Engineer: A phenylalanine sits amid the helical part of the site on our target, UPF0291 protein BCE33L1708 from Bacillus cereus.

The target sequence is MKNILFRINELSKKEKATGLTVDEKQEQQMLRQNYTQTFRGSLDSILLNTKIVDQNGLNVTPAALQDAQIRLKLSK

The starting minibinder is SIMEEAKRALREFARENGMEEEVEALEQARVEGVDTSEENIEMLAEMFLTFVEMGEKEEAYLAALLLSVLFAEEERANQ

Predicted structure:
């Protein structure tokens, strides 16, 4: 995780400063996709049985998180 | 710290994307069924900052929603 983040930041700085080669651009895209997939996997472990509740115990989980929970359950 | 950077960035992200009321409501809510360890919160904070830098708004939005409640839980736990 931290190695991927370090490289993503490094490539981002290089892109802004001098630009990226074709190979570096491909690496950047692959790292970004990998990082996003890792986040989605962590989200699975966090969200599967999660509720966000108010003071009265009412489920106030935002729709975007509920949609993500539904997607996770359907993809199993 | 990564946590303070994420808190600052979350407020800016919420303002820029019109989710300030949603964030405020989540800061008053509680989370059930999730691991709220400091380690998991720091990981999510780092991921949030990265998604903002990458321009991945959907992932940043999801992370911001979770962080809003998790930061509030952390602060309550430390009192």
């Amino acid at each position: 995780m931290k190695n991927i983040l370090f490289r993503i930041n490094e490539l981002s700085k290089k892109e802004k400063a001098t630009g990226l080669t074709v190979d570096e651009k491909q690496e950047q895209q692959m790292l970004r996709q990998n990082y996003t997939q890792t986040f989605r996997g962590s989200l699975d472990s966090i969200l599967l049985n999660t509720k966000i509740v108010d003071q009265n115990g009412l489920n106030v989980t935002p729709a975007a998180l509920q949609d993500a929970q539904i997607r996770l359950k359907l993809s199993k | 710290s990564i946590m303070e950077e994420a808190k600052r960035a979350l407020r800016e992200f919420a303002r820029e994307n019109g989710m300030e009321e949603e964030v405020e409501a989540l800061e008053q809510a509680r989370v059930e069924g999730v691991d709220t360890s400091e380690e998991n919160i720091e990981m999510l904070a780092e991921m949030f900052l990265t998604f903002v830098e990458m321009g991945e708004k959907e992932e940043a939005y999801l992370a911001a929603l979770l962080l809003s409640v998790l930061f509030a839980e952390e602060e309550r736990a430390n009192q």

How do they meet?

Analyst: Every structure and binding effect here is a prediction, and none of these binders has been made or tested. That phenylalanine, target Phe39, lies against binder Met47 and Phe51 in helix 3 and Glu59 in helix 4. The binder's helix 4 also covers target Pro62, Ala64 and Leu65, while its strand pairs with the backbone of target Lys51 and Val53.

Engineer: What do M47K and E59M do?

Analyst: Together they are predicted to be neutral, so the start remains the working design. Binder Lys47 keeps target Phe39 but loses Tyr35. Binder Met59 gives up target Thr36 and a salt bridge to Arg40, gaining a nonpolar contact with Leu43 that may compensate.

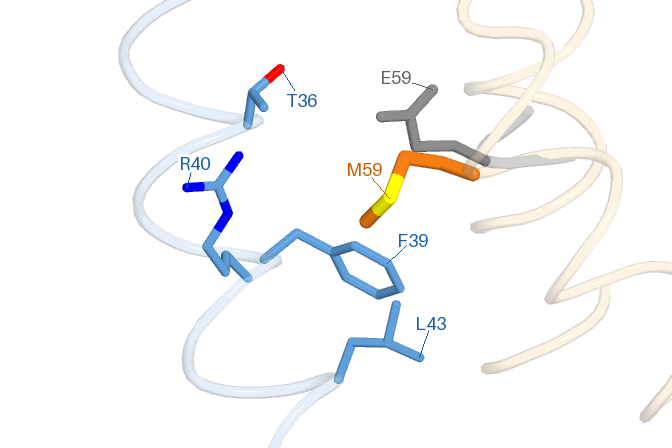
E59M, with the old side chain gray, the new one orange, and target Thr36, Phe39, Arg40 and Leu43 blue. Only one of the repeated predictions is pictured each time, with dashes for its possible hydrogen bonds; the text follows the consensus of the predictions, so the two can differ.

Engineer: How about E32Y with M54D?

Analyst: The pair is predicted to be tolerated, and is not kept. Binder strand position 32 bonds to target Lys51 through its backbone, which tyrosine does too. In helix 3, Asp54 replaces packing against target Arg32 with a salt bridge and hydrogen-bonds to Tyr35 and Thr36, but binder Glu53 loses target Ser12 and Lys16.

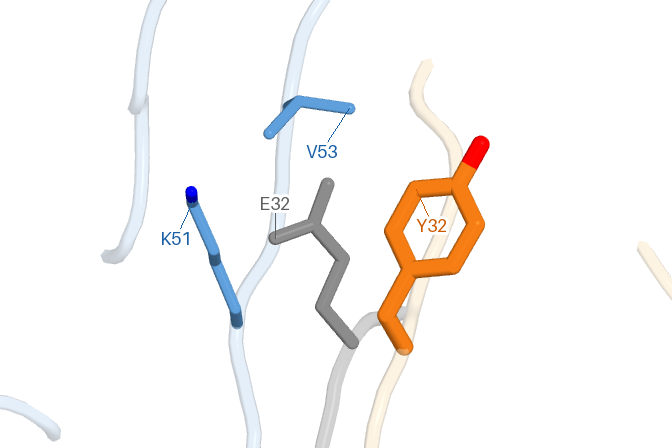
E32Y beside target Lys51 and Val53.

Engineer: And A14V, R30K and L62R?

Analyst: This round is expected to neither help nor hurt, so nothing carries forward. The pose shifts, though binder Lys30 keeps the strand pairing and Val14 has no lasting contact. In helix 4, Arg62 moves from target Ala64 to Leu65 and Ala68, where repulsion from nearby target Arg71 may offset any gain.

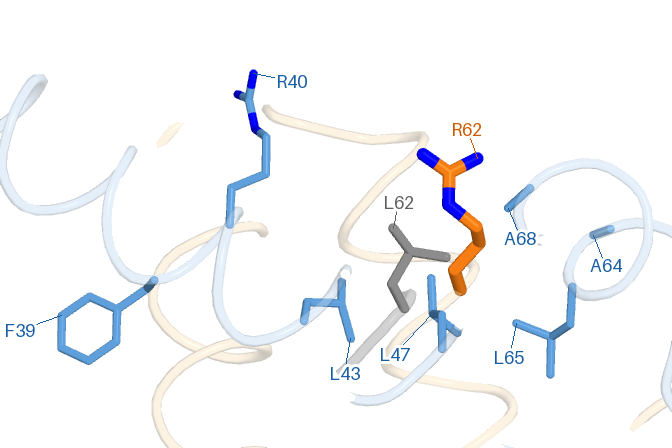
L62R with target residues including Ala64, Leu65 and Ala68.

Engineer: What comes of E22M, R30F and E58D?

Analyst: They are predicted to be harmless, leaving the working design as it is. Binder Met22 in helix 2 settles against target Pro62, and binder Phe30 adds target Asp54 and Gln55. The shorter Asp58 loses its salt bridge to target Arg40, but binder Glu56 takes up that partner.

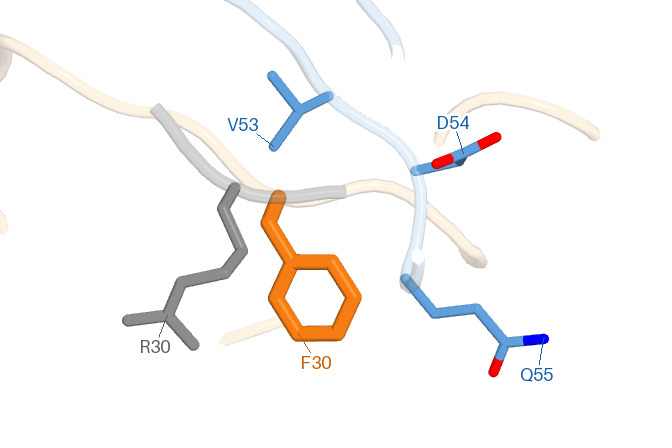
R30F alongside target Val53, Asp54 and Gln55.

Engineer: What about E53W and L66F?

Analyst: Binding is predicted to stay about level, and neither is retained. In helix 4, Phe66 extends the leucine's reach to target Ile46, Thr50 and Ile52. In helix 3, Trp53 exchanges polar bonds with target Ser12 and Lys16 for contact with Ile8. The gains and losses may cancel.

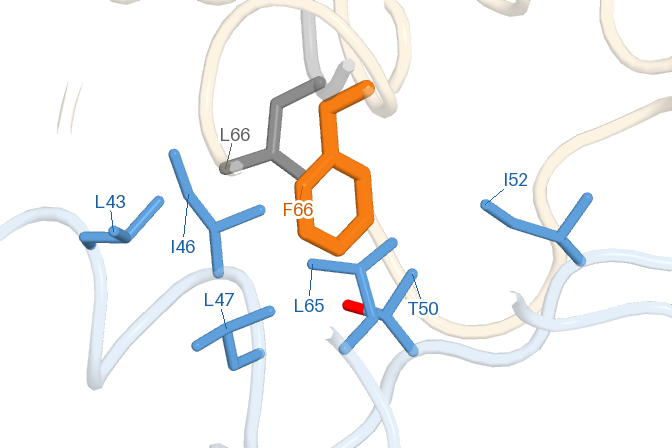
L66F among target Leu43, Ile46, Leu47, Thr50, Ile52 and Leu65.

Engineer: How do A29W, V31Q and F51T fare?

Analyst: The set is predicted to be neutral and is left behind. Trp29, in a binder loop, lies across target Ile52, Val53, Asp54 and Val60, a patch alanine hardly reaches. Binder Gln31 only grazes the target. Binder Thr51, lacking the ring, keeps target Tyr35 but loses Thr36 and Phe39, possibly offsetting the loop's added packing.

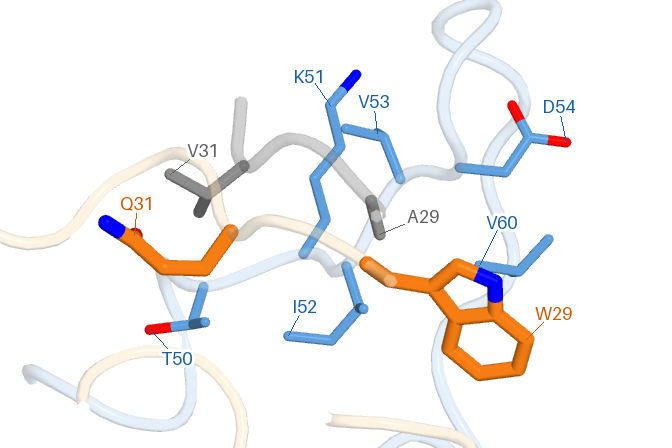
A29W and V31Q near target Thr50 through Asp54 and Val60.

Engineer: What happens with R30W and L65K?

Analyst: They are predicted to be deleterious and are dropped. No reliable pose emerges, so new contacts cannot explain it. Binder Leu65 in helix 4 normally rests on target Pro62 and Leu65, and a charge may suit that nonpolar patch poorly, but the strand's tryptophan could also be responsible.

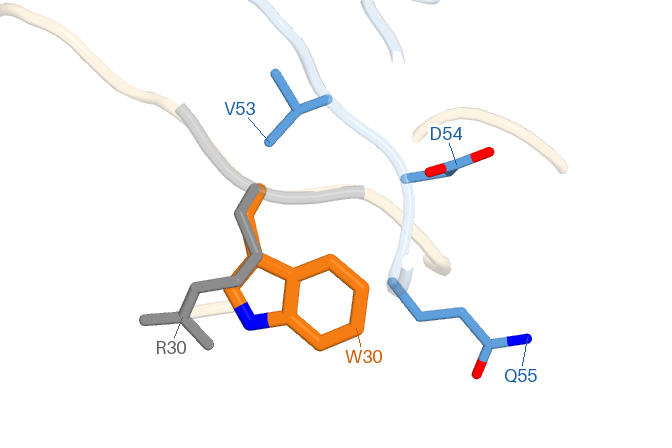
R30W with target Val53, Asp54 and Gln55.

Engineer: And E12R with A29Q?

Analyst: These are expected to help slightly, and both enter the working design. Binder Gln29 is long enough to lie against target Ile52, Asp54 and Val60, while position 12 in helix 1 has no stable contact before or after. The loop packing is a plausible cause, though the mutations are not separated.

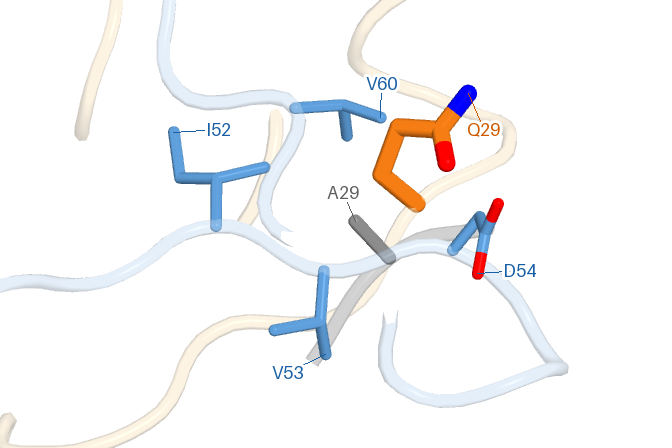
A29Q beside target Ile52, Val53, Asp54 and Val60.

Engineer: What follows from A25R, E46H and M54F?

Analyst: The trio is predicted to boost binding and is carried forward. Binder Phe54 keeps methionine's contacts with target Arg32 and Tyr35 and adds Ile8 and Thr36, suggesting that a broad ring fills this space better. Binder position 46, also in helix 3, switches from target Leu5 to Phe39, while binder Arg25 finds no steady partner. Credit belongs to the set.

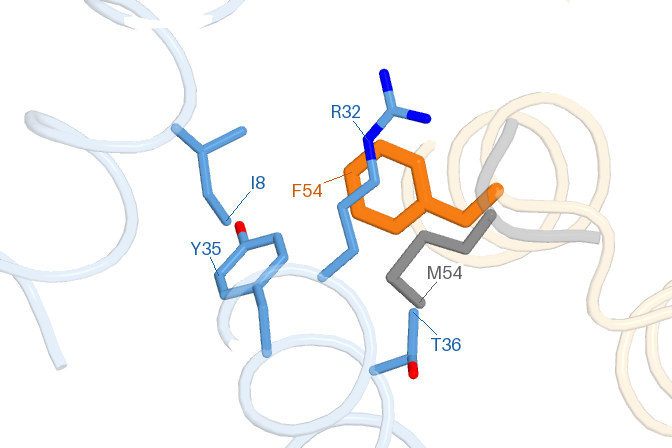
M54F among target Ile8, Arg32, Tyr35 and Thr36.

Engineer: How about F51T and F54Q?

Analyst: This pair is predicted to be damaging, so both phenylalanines stay. Binder Thr51 trades target Thr36, Phe39 and Leu43 for Tyr35, and binder Gln54 replaces broad packing with a hydrogen bond to target Arg32. Lost nonpolar burial is the likely cost. F51T also appears in a neutral round, which casts suspicion on position 54, although the backgrounds differ.

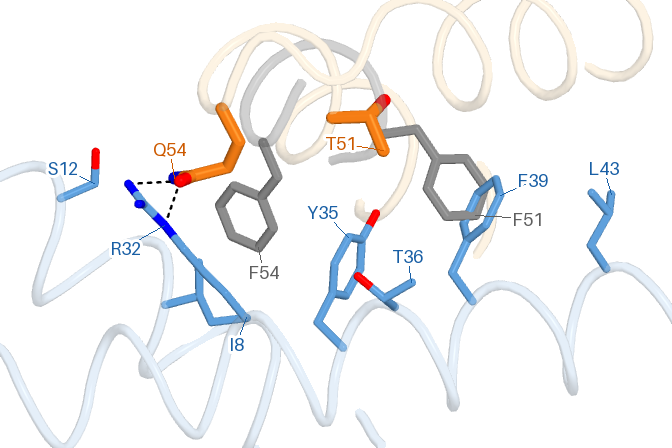
F54Q and F51T with target residues including Arg32, Tyr35, Thr36 and Phe39.

Engineer: What do L26M and T50I change?

Analyst: They are predicted to be tolerated, without earning a place. Binder Met26 in helix 2 still meets target Ile52 and Pro62, and binder Ile50 in helix 3 still meets target Tyr35 and Phe39. Both appear to do their predecessors' jobs.

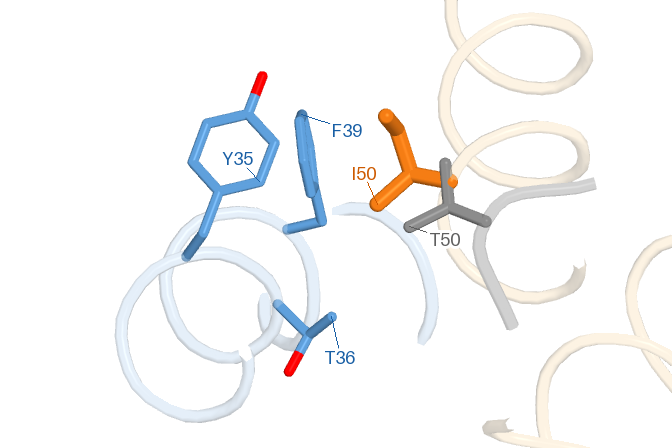
T50I beside target Tyr35, Thr36 and Phe39.

Engineer: And Q29M, H46E and E59D?

Analyst: That combination is predicted to diminish binding and is discarded. Binder Met29 adds target Val53 and Asp54, and binder Asp59 retains the salt bridge to target Arg40. However, binder Glu46 loses target Phe39, perhaps because a carboxylate suits an aromatic face poorly. Binder Glu58 also loses its bridge to target Arg71, so the cause is uncertain.

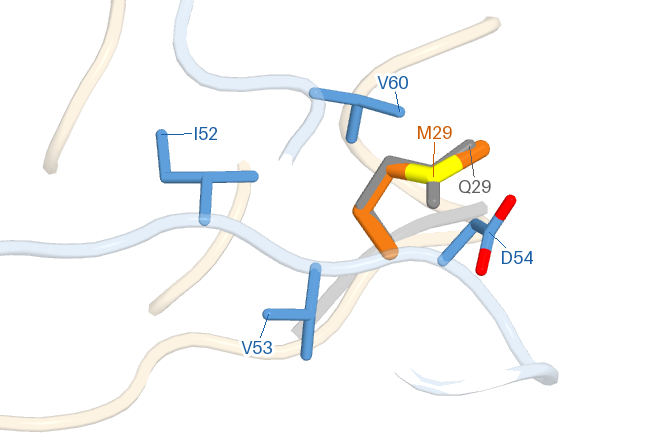
Q29M near target Ile52, Val53, Asp54 and Val60.

Engineer: What about E42A, A45S and H46F?

Analyst: These helix 3 mutations are predicted to be harmless, and the working design stands. Binder positions 42 and 45 have no persistent contacts either way. Phe46 only brushes target Tyr35 and Phe39, but new packing elsewhere, including binder Leu44 against target Ile46, may compensate.

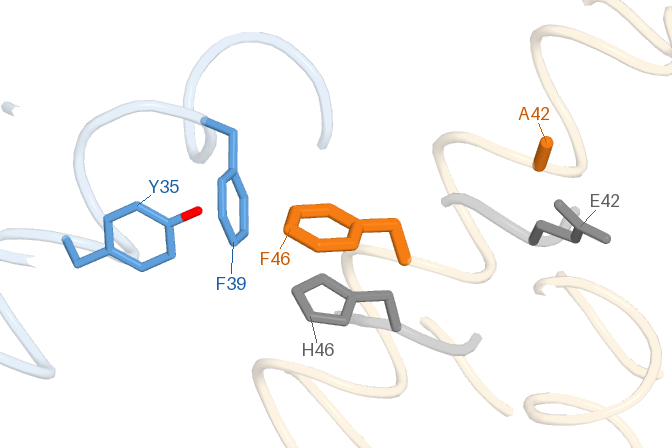
H46F and E42A with target Tyr35 and Phe39.

Engineer: How does F54V with L62M turn out?

Analyst: It is expected to hurt, and is not adopted. The small binder Val54 keeps target Arg32 and Tyr35 but loses Ile8 and Thr36, while binder His46 and Met47 come off target Phe39. Binder Met62 exchanges target Ala64 and Ala68 for Leu47. This fits a preference for bulk at 54, though either mutation could contribute.

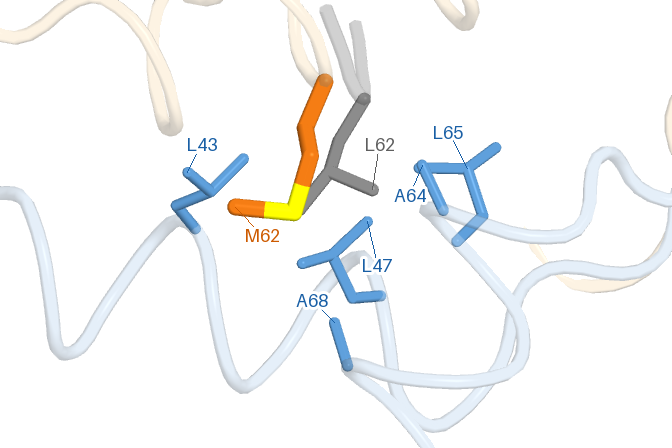
L62M among target Leu43, Leu47, Ala64, Leu65 and Ala68.

Engineer: What of V31I, V34T and L62W?

Analyst: They are predicted to be slightly harmful and are set aside. Binder Ile31 meets target Thr50, and Thr34 in a binder loop hydrogen-bonds to that threonine and the backbone of target Ile46. Binder Trp62 swaps target Ala64 for Leu47. Binder His46 and Met47 again lose target Phe39, which may outweigh the new bonds.

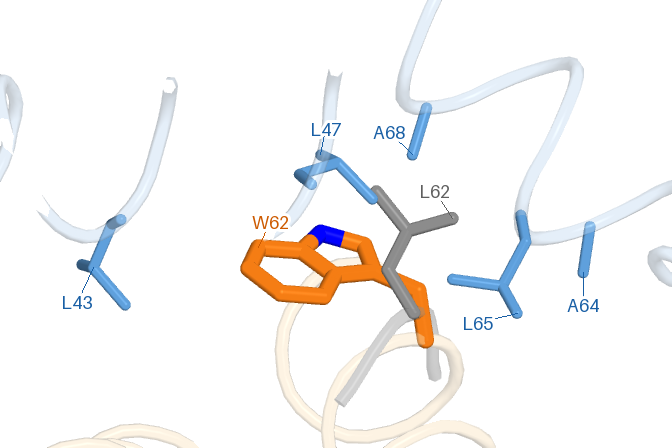
L62W with target Leu43, Leu47, Ala64, Leu65 and Ala68.

Engineer: And E59D with A63L?

Analyst: This pair is predicted to be highly advantageous, and both join the working design. In helix 4, Leu63 reaches target Leu43, where alanine has no steady contact, and binder Asp59 preserves the bridge to target Arg40. Binder Leu44 gains target Ile46 and binder Glu53 regains target Ser12, though some packing elsewhere is lost. Burying leucine against leucine is a plausible source of the large gain, but neither mutation appears alone.

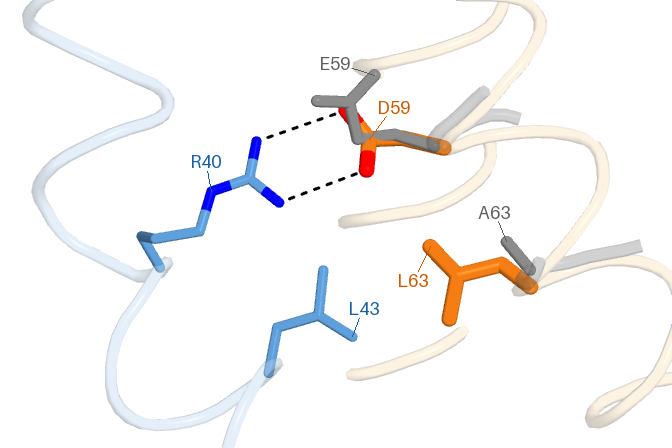
E59D and A63L beside target Arg40 and Leu43.

Engineer: What do E27R, K57T and E73M do?

Analyst: They are predicted to be neutral and are not kept. These binder positions, in helices 2 and 4, have no lasting hold on the target before or after, which probably explains why changing their charges matters little.

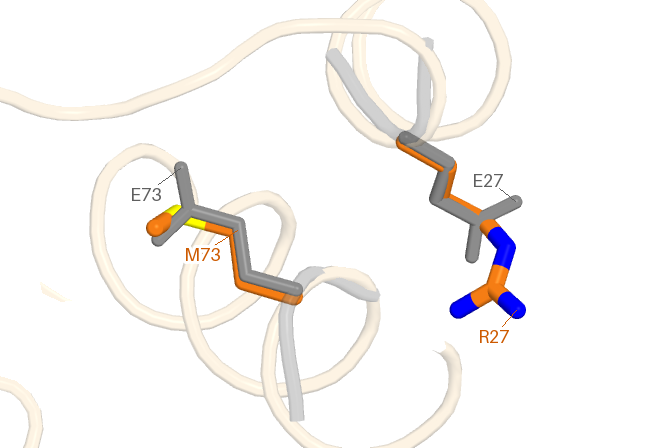
E27R and E73M, with no target residue near enough to draw.

Engineer: Which design is best overall?

Analyst: The working design carrying E12R, A25R, A29Q, E46H, M54F, E59D and A63L. It is predicted to bind far better than the start, with a confidently modelled interface.

Its sequence is SIMEEAKRALRRFARENGMEEEVERLEQQRVEGVDTSEENIEMLAHMFLTFVEFGEKEDAYLLALLLSVLFAEEERANQ

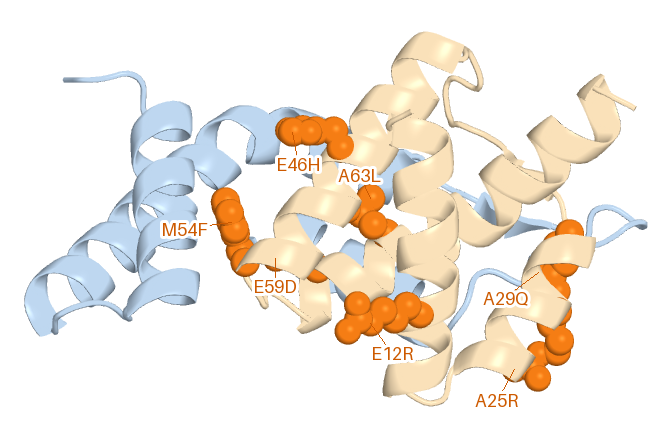
The final complex, with the target pale blue, the binder pale orange, and side chains that differ from the start as orange spheres.

Engineer: So what does this target want from a binder?

Analyst: The predictions favor nonpolar coverage of its helical surface. That means phenylalanine at binder 54 against target Ile8, Arg32, Tyr35 and Thr36, binder Met47 and Phe51 over target Phe39 and Leu43, and leucine at binder 63 against that same Leu43. Leucines at binder 62 and 65 cover the target's stretch from Pro62 to Ala68.

They also favor keeping the backbone pairing of binder 30 and 32 with target Val53 and Lys51, where several side chains are tolerated, plus a residue at binder 29 long enough to reach target Ile52 and Val60. Acidic residues at binder 58 and 59 complement target Arg71 and Arg40.

Since the mutations come in groups, these preferences are inferences. The predictions lean against small or polar replacements for binder Phe54, a return to glutamate at binder 46, lysine at binder 65 combined with tryptophan at 30, and extra contacts gained at the expense of packing around target Tyr35 and Phe39.